# Interface changes in a minibinder designed against a ferredoxin

The target is a ferredoxin, a 4Fe-4S iron-sulfur cluster binding protein, from Desulforapulum autotrophicum.

Target sequence: MQERRKLPTGVRGGGRSVNTMQKKLEIDLSECVLCDICVELCPHVFRKNDANYIELVESDSYPEEDINDIIRSCRGHCIEWIEET

Starting binder sequence: SRYAAALLIRLAFKRIAEMVAEGASSGEIIRRANTIAILIVRFLREEARDNGRELDKREVREILQANLAKVQSPVTRRHGRLFVRFMNAQLNQ

Predicted structure:
Amino acid sequence: MQERRKLPTGVRGGGRSVNTMQKKLEIDLSECVLCDICVELCPHVFRKNDANYIELVESDSYPEEDINDIIRSCRGHCIEWIEET
Amino acid sequence: SRYAAALLIRLAFKRIAEMVAEGASSGEIIRRANTIAILIVRFLREEARDNGRELDKREVREILQANLAKVQSPVTRRHGRLFVRFMNAQLNQ
Repeated sequence: MQERRKLPTGVRGGGRSVNTMQKKLEIDLSECVLCDICVELCPHVFRKNDANYIELVESDSYPEEDINDIIRSCRGHCIEWIEET
Repeated sequence: SRYAAALLIRLAFKRIAEMVAEGASSGEIIRRANTIAILIVRFLREEARDNGRELDKREVREILQANLAKVQSPVTRRHGRLFVRFMNAQLNQ
């Protein structure tokens, strides 16, 4: 199992998966094309910060199926689940 | 692509239902729905162009109607119909 994927320049998100194989959501900001789709469709998960980049909203749980749909549609492929051991 | 349209439009209807459930004002829901329509159609056009194609408007409209048909709440359905109007306006540009 992948434990963690290294991100060269991205901001590591703080979201966490609750009881779903110990995984968390991460964003590689260097690949973001700023289309705003994720912010508009899932504002409880994604917000735009004052530097005009996407970051995770702190939450007790994340809607995995909606996030998977966002991941599949993300043009920069910026968002992924990272498994933790 | 049809796949991207299906994913994004499904999420848009979920977001509208969410805003209704959260008690957002009609004006706020209208503004968000219009913004969402602009972003989705822009995305789909750019995706089609990058693949050397024109956006298939009939396919997008079919997906819109399929999602609208699933909406049970009268309030949410009314906003869903408005979202479809915003999408059609963007598709017709």

All structures and binding effects described here are computed predictions, not laboratory measurements.

## 1. L11I, R32H and I36H

With L11I, R32H and I36H, predicted binding is far weaker than for the starting baseline. In that baseline, the binder's Leu11 (first helix) rests against target Leu41, Asp66, Asp69 and Ile70. On its second helix, Arg32 forms a salt bridge with target Glu40, and Ile36 touches target Leu41. The variant cannot be placed reliably, but reshaped hydrophobic packing and a lost charge pair are plausible causes.

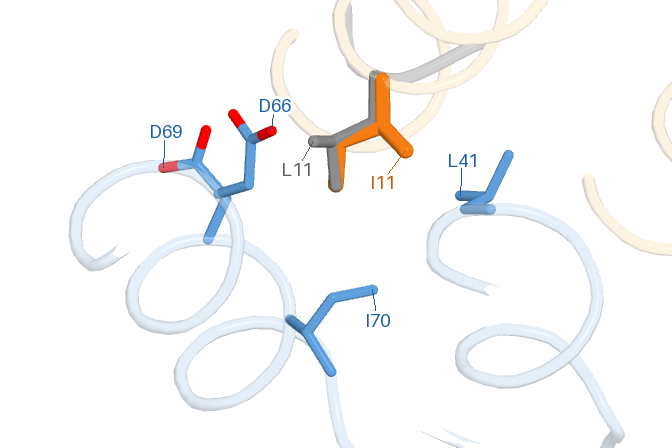
L11I overlaid on the baseline pose, with the old side chain gray, the new one orange, and target Leu41, Asp66, Asp69 and Ile70 blue. Only one of the repeated predictions is pictured each time, with dashes for its possible hydrogen bonds; only those that persist from model to model count as bonds in the text.

## 2. Y3W, L11E and D50E

The design carrying Y3W, L11E and D50E is a much poorer predicted binder. At baseline, binder Tyr3 lies against and hydrogen-bonds to target Arg72, while binder Asp50 pairs with target Arg75. No dependable pose emerges. Glu11 is a likely liability, since it would bring negative charge to a partly hydrophobic site beside target Asp66 and Asp69.

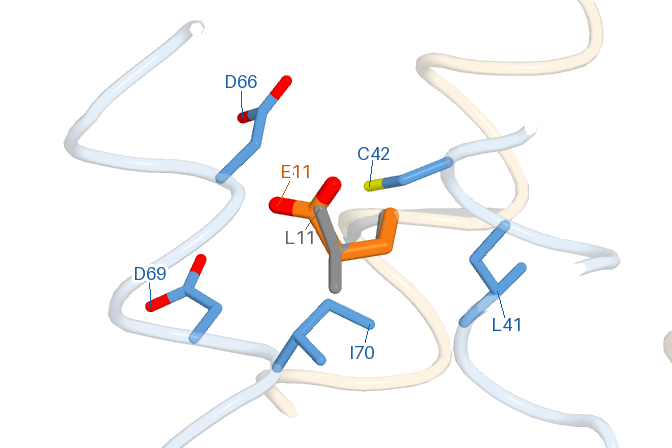
L11E overlaid on the baseline pose, with target Leu41, Asp66, Asp69 and Ile70.

## 3. R10I, I36H and E46M

Together, R10I, I36H and E46M underperform heavily in silico, leaving the binding mode uncertain. Binder Arg10 and Glu46 originally form salt bridges with target Asp69 and Arg75, respectively, which neutral replacements cannot maintain. His36 would also present a more polar group to target Leu41. These effects cannot be separated.

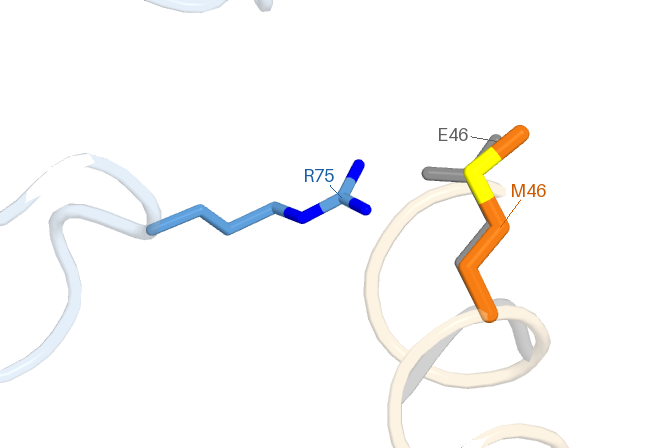
E46M overlaid on the baseline pose, with target Arg75.

## 4. R10F, E18D and R32Y

Predicted affinity is far lower after R10F, E18D and R32Y, and the binder's position is unresolved. The aromatic residues remove the charges that paired with target Asp69 and Glu40. On the binder's first helix, Glu18 touches and hydrogen-bonds to target His44, which the shorter aspartate may struggle to reach.

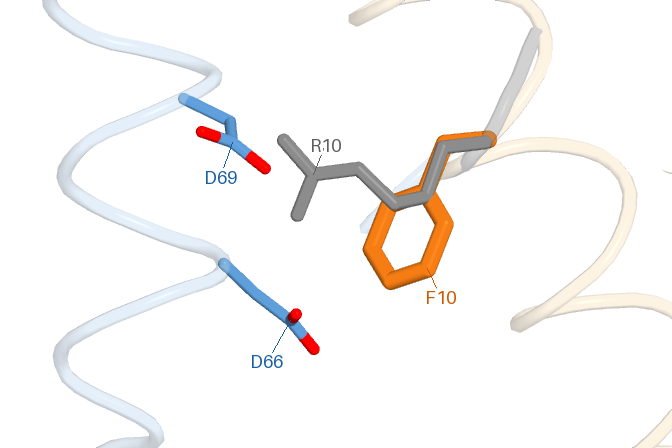
R10F overlaid on the baseline pose, with target Asp66 and Asp69.

## 5. F43Y and D56S

F43Y with D56S gives a better predicted binder, which becomes the baseline. On the binder's second helix, Tyr43 keeps the phenylalanine's contacts with target Ile37, Ser73 and Arg75 and adds a hydrogen bond to the Ser73 backbone. Binder Leu8 loses contact with target Ile37. Position 56, in a binder loop, makes no consistent target contact before or after. The added hydroxyl is thus the more evident explanation, although it is not tested alone.

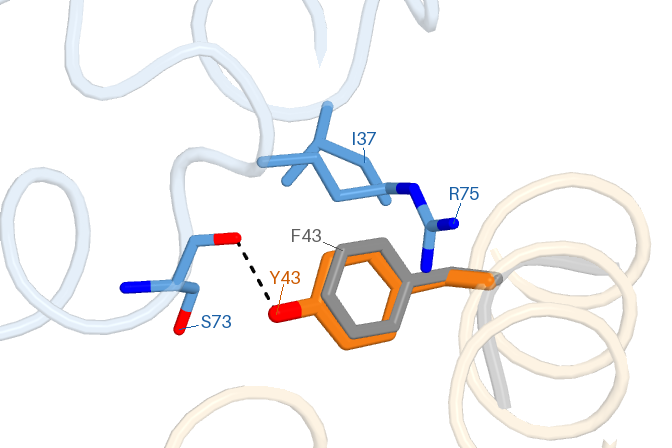
F43Y with target Ile37, Ser73 and Arg75.

## 6. L11E and R15E

Combining L11E and R15E makes predicted binding much weaker, with no trustworthy pose. Binder Leu11 loses its hydrophobic character, and Arg15, which lies against target Pro43 one turn along the helix, has its charge reversed. The added carboxylates are probably unwelcome on this acid-rich part of the target.

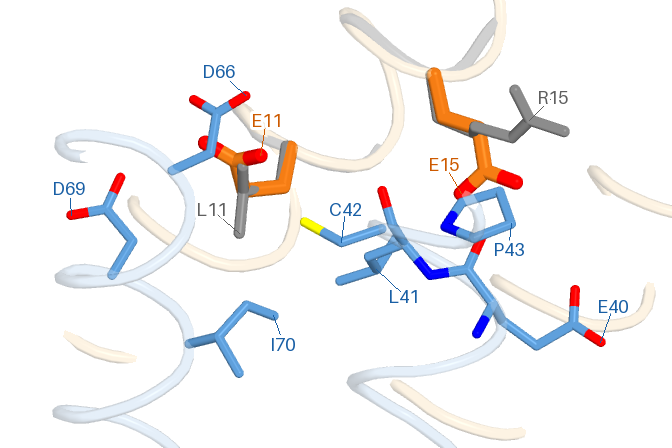
L11E and R15E overlaid on the baseline pose, with target Leu41, Pro43, Asp66, Asp69 and Ile70.

## 7. T35D

T35D alone lowers predicted affinity. Thr35, on the binder's second helix, sits against target Glu40, and aspartate puts a negative charge close to that carboxylate. Binder Leu8 also loses contact with target Ser73. Charge repulsion is the likeliest explanation for the decline.

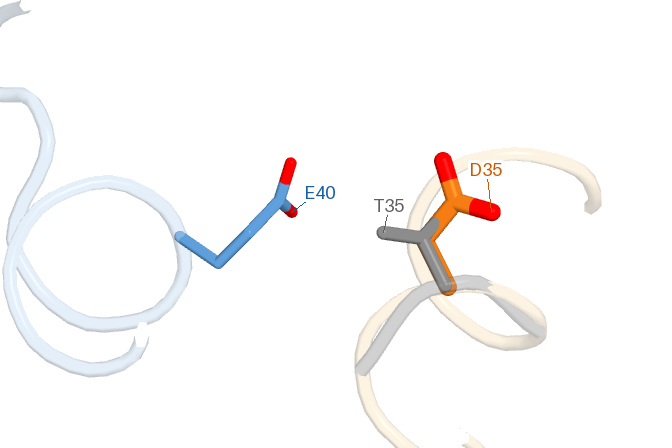
T35D with target Glu40.

## 8. R32E and L39F

The R32E and L39F design is a far poorer predicted binder and has no well-defined placement. Reversing the charge of binder Arg32 would turn attraction to target Glu40 into repulsion. Leu39, on the same helix, lies against target Asp36 and Glu40, where phenylalanine may be too bulky. Either change could be responsible.

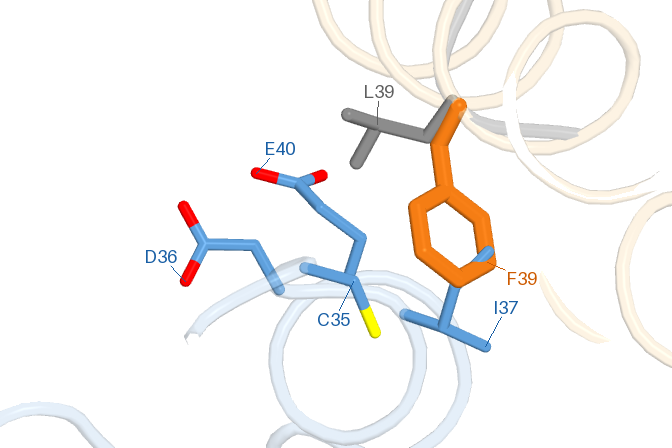
L39F overlaid on the baseline pose, with target Cys35, Asp36, Ile37 and Glu40.

## 9. I36F

With I36F, predicted binding is essentially unchanged, and the baseline stays. Binder Phe36 retains contact with target Leu41 and extends to Glu40. Elsewhere, binder Arg10 gains a salt bridge with target Asp66, but binder Glu18 comes near that same negative charge. The position appears to accept a larger hydrophobic group without net benefit.

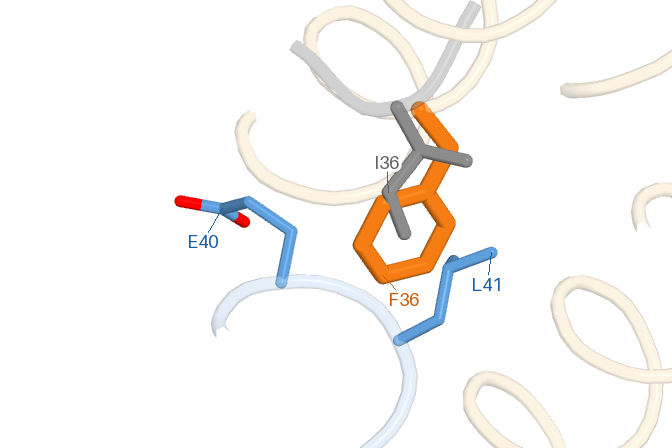
I36F with target Glu40 and Leu41.

## 10. L8D, R15Q and E18Q

L8D, R15Q and E18Q together give much lower predicted affinity and an indeterminate pose. Leu8, on the binder's first helix, contacts target Ser73, and aspartate there might be costly to shield from water. The glutamines remove the charges of residues facing target Pro43 and His44. Individual contributions remain unknown.

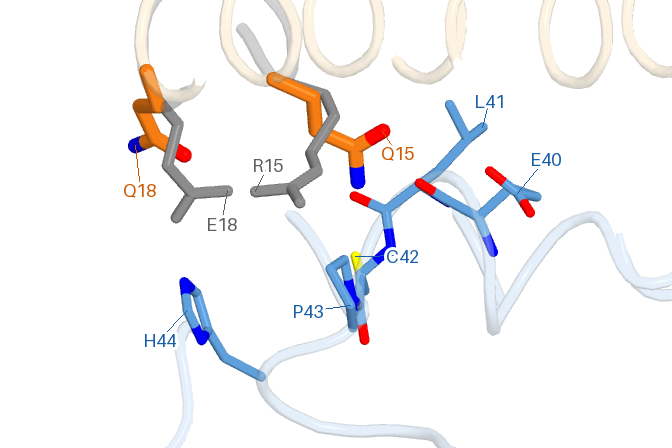
R15Q and E18Q overlaid on the baseline pose, with target Pro43 and His44.

## 11. R32T, I36L and D50E

The design with R32T, I36L and D50E underperforms by a wide margin in silico, and its pose is unreliable. Binder Leu36 remains hydrophobic and Glu50 remains acidic, although their altered shapes could disturb contacts with target Leu41 and Arg75. Threonine cannot replace the salt bridge from binder Arg32 to target Glu40, making that change the leading suspect.

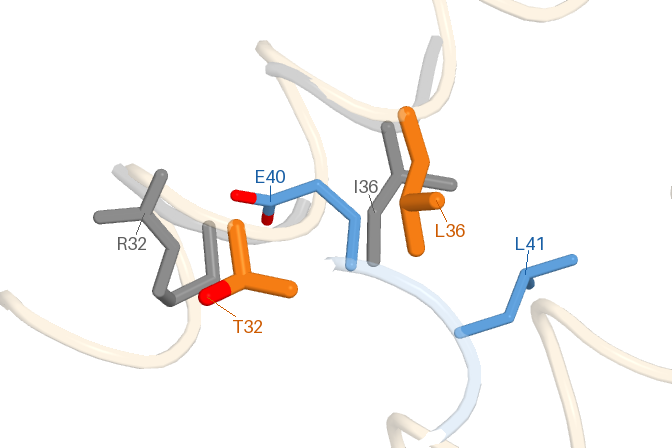
I36L and R32T with target Glu40 and Leu41.

## 12. A12K and R32N

Predicted binding is far weaker with A12K and R32N, again without a credible pose. Ala12, on the binder's first helix, only grazes target Leu41, and a long, charged lysine may crowd that hydrophobic spot. Asparagine at binder position 32 also forfeits the charge pairing with target Glu40.

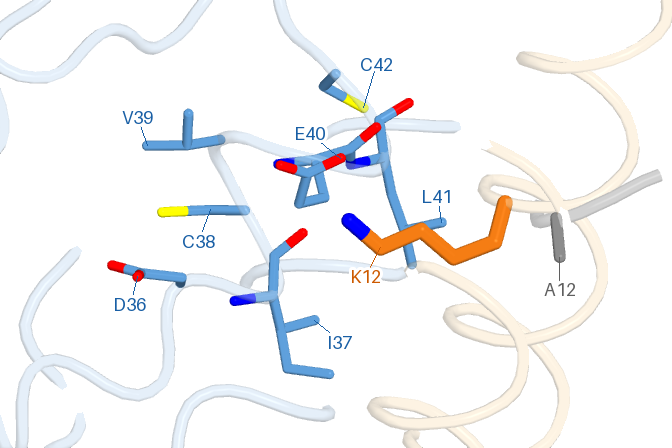
A12K overlaid on the baseline pose, with target Ile37, Glu40 and Leu41.

## 13. L7A

L7A outperforms the baseline in silico and is carried forward. On the binder's first helix, Leu7 touches target Asp69 and Arg72, whereas alanine keeps only the Asp69 contact. Binder Arg10 gains a salt bridge with target Asp66, and binder Leu39 reaches target Ile37. Meanwhile, binder Leu11 loses target Asp69, and binder Tyr43 loses its hydrogen bond to target Ser73. A smaller residue may let the helices settle more favorably, but this mixed exchange does not clearly explain the gain.

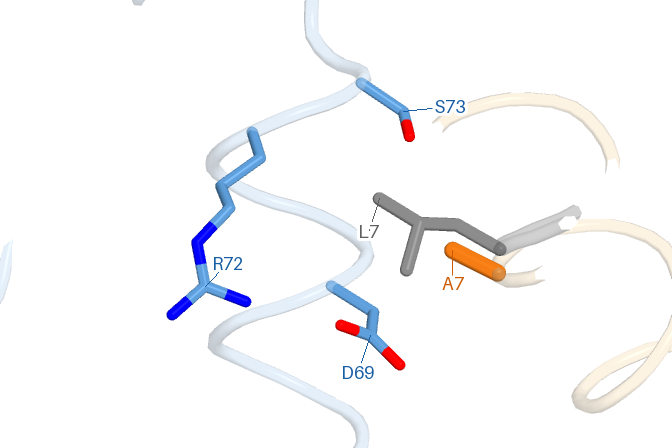
L7A with target Asp69, Arg72 and Ser73.

## 14. L8Q and L39A

L8Q with L39A yields a much poorer predicted binder. Binder Leu39 lies against target Asp36, Ile37 and Glu40, while alanine merely brushes Ile37. Binder Gln8 touches target Ile37 and Leu41 as well as Ser73, placing a polar amide against hydrophobic side chains. The binder's Tyr43 regains its hydrogen bond, but its Ile36 and Arg10 lose contact with target Leu41 and Glu65, respectively. Poorer hydrophobic packing probably outweighs the new contacts.

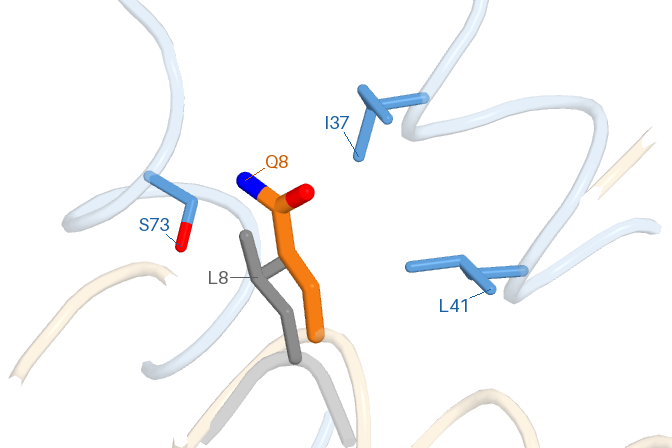
L8Q with target Ile37, Leu41 and Ser73.

## 15. A4H, E28Y and L39I

Predicted affinity is higher with A4H, E28Y and L39I, and this design becomes the baseline. Near the binder's N-terminus, Ala4 has no lasting target contact, whereas His4 hydrogen-bonds to the backbone of target Arg72 and rests on Ser73. Binder Ile39 preserves the leucine's contacts, and position 28, on the second helix, stays out of steady contact.

Binder Leu8 recovers target Ile37 and binder Tyr43 recovers its hydrogen bond, while binder Arg10 leaves target Glu65. His4 offers a plausible explanation, but the benefit can be assigned only to the changes as a group.

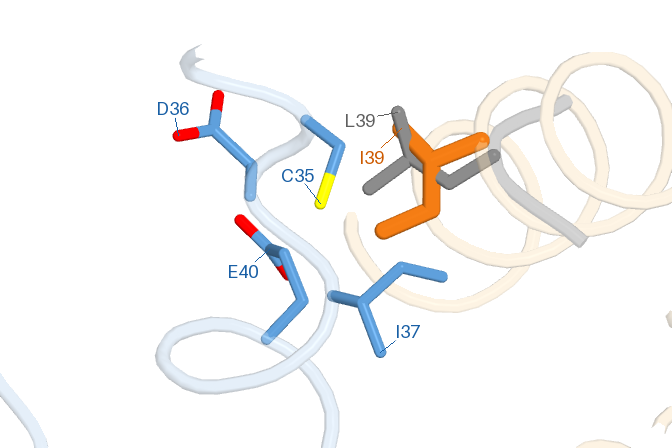
L39I with target Cys35, Asp36, Ile37 and Glu40.

## 16. E47D

E47D leaves predicted affinity about level, so the baseline is retained. Both acidic residues at this second-helix position make only marginal contact with target Arg75. Binder Glu46 gains a salt bridge with that arginine, while binder Tyr3 loses its hydrogen bond to target Arg72, and these shifts may offset each other.

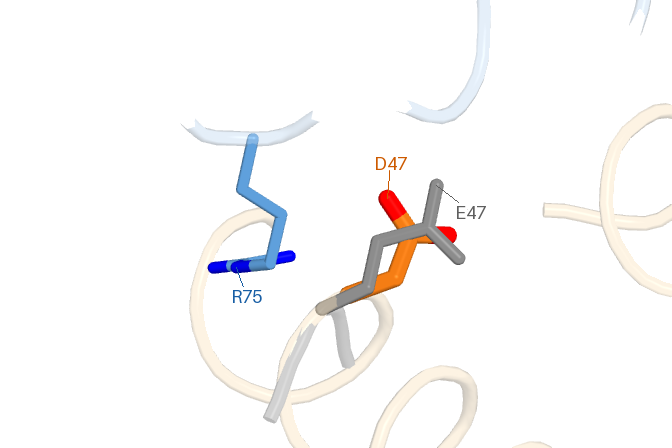
E47D with target Arg75.

## Final design and target preferences

Design 15 is the best overall, carrying A4H, L7A, E28Y, L39I, F43Y and D56S. Its interface is modelled with confidence, and its predicted binding is far stronger than that of the starting design.

Final binder sequence: SRYHAAALIRLAFKRIAEMVAEGASSGYIIRRANTIAIIIVRYLREEARDNGRELSKREVREILQANLAKVQSPVTRRHGRLFVRFMNAQLNQ

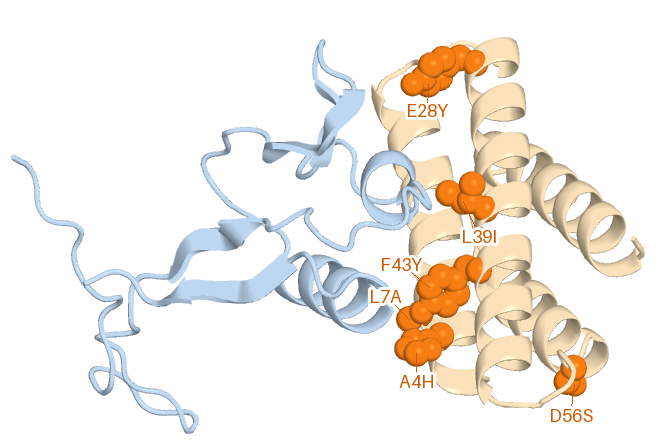
The final complex, with the target pale blue, the binder pale orange and side chains that differ from the start as orange spheres.

The predictions favor a hydrophobic center, with binder Leu8, Leu11, Ile36 and Ile39 covering target Ile37, Leu41 and Ile70. Position 39 accepts leucine or isoleucine, position 36 tolerates phenylalanine, and position 7 does better with alanine than leucine. Binder Tyr43 and His4 combine packing with hydrogen bonds to the target backbone at Ser73 and Arg72, beside the contact from binder Tyr3 to Arg72.

Around this center, the preferred designs use complementary charges. Binder Arg10 and Lys14 meet the target's Asp66 and Asp69 patch, and binder Arg32 meets target Glu40. Binder Asp50 pairs with target Arg75, while binder Glu18 and Glu22 hydrogen-bond to target His44.

The models disfavor an acid at binder position 35, next to target Glu40. They also argue against polar residues at binder positions 8, 11 and 36, alanine at 39, and replacement of Arg10 or Arg32, although those changes are tested only in combination with others.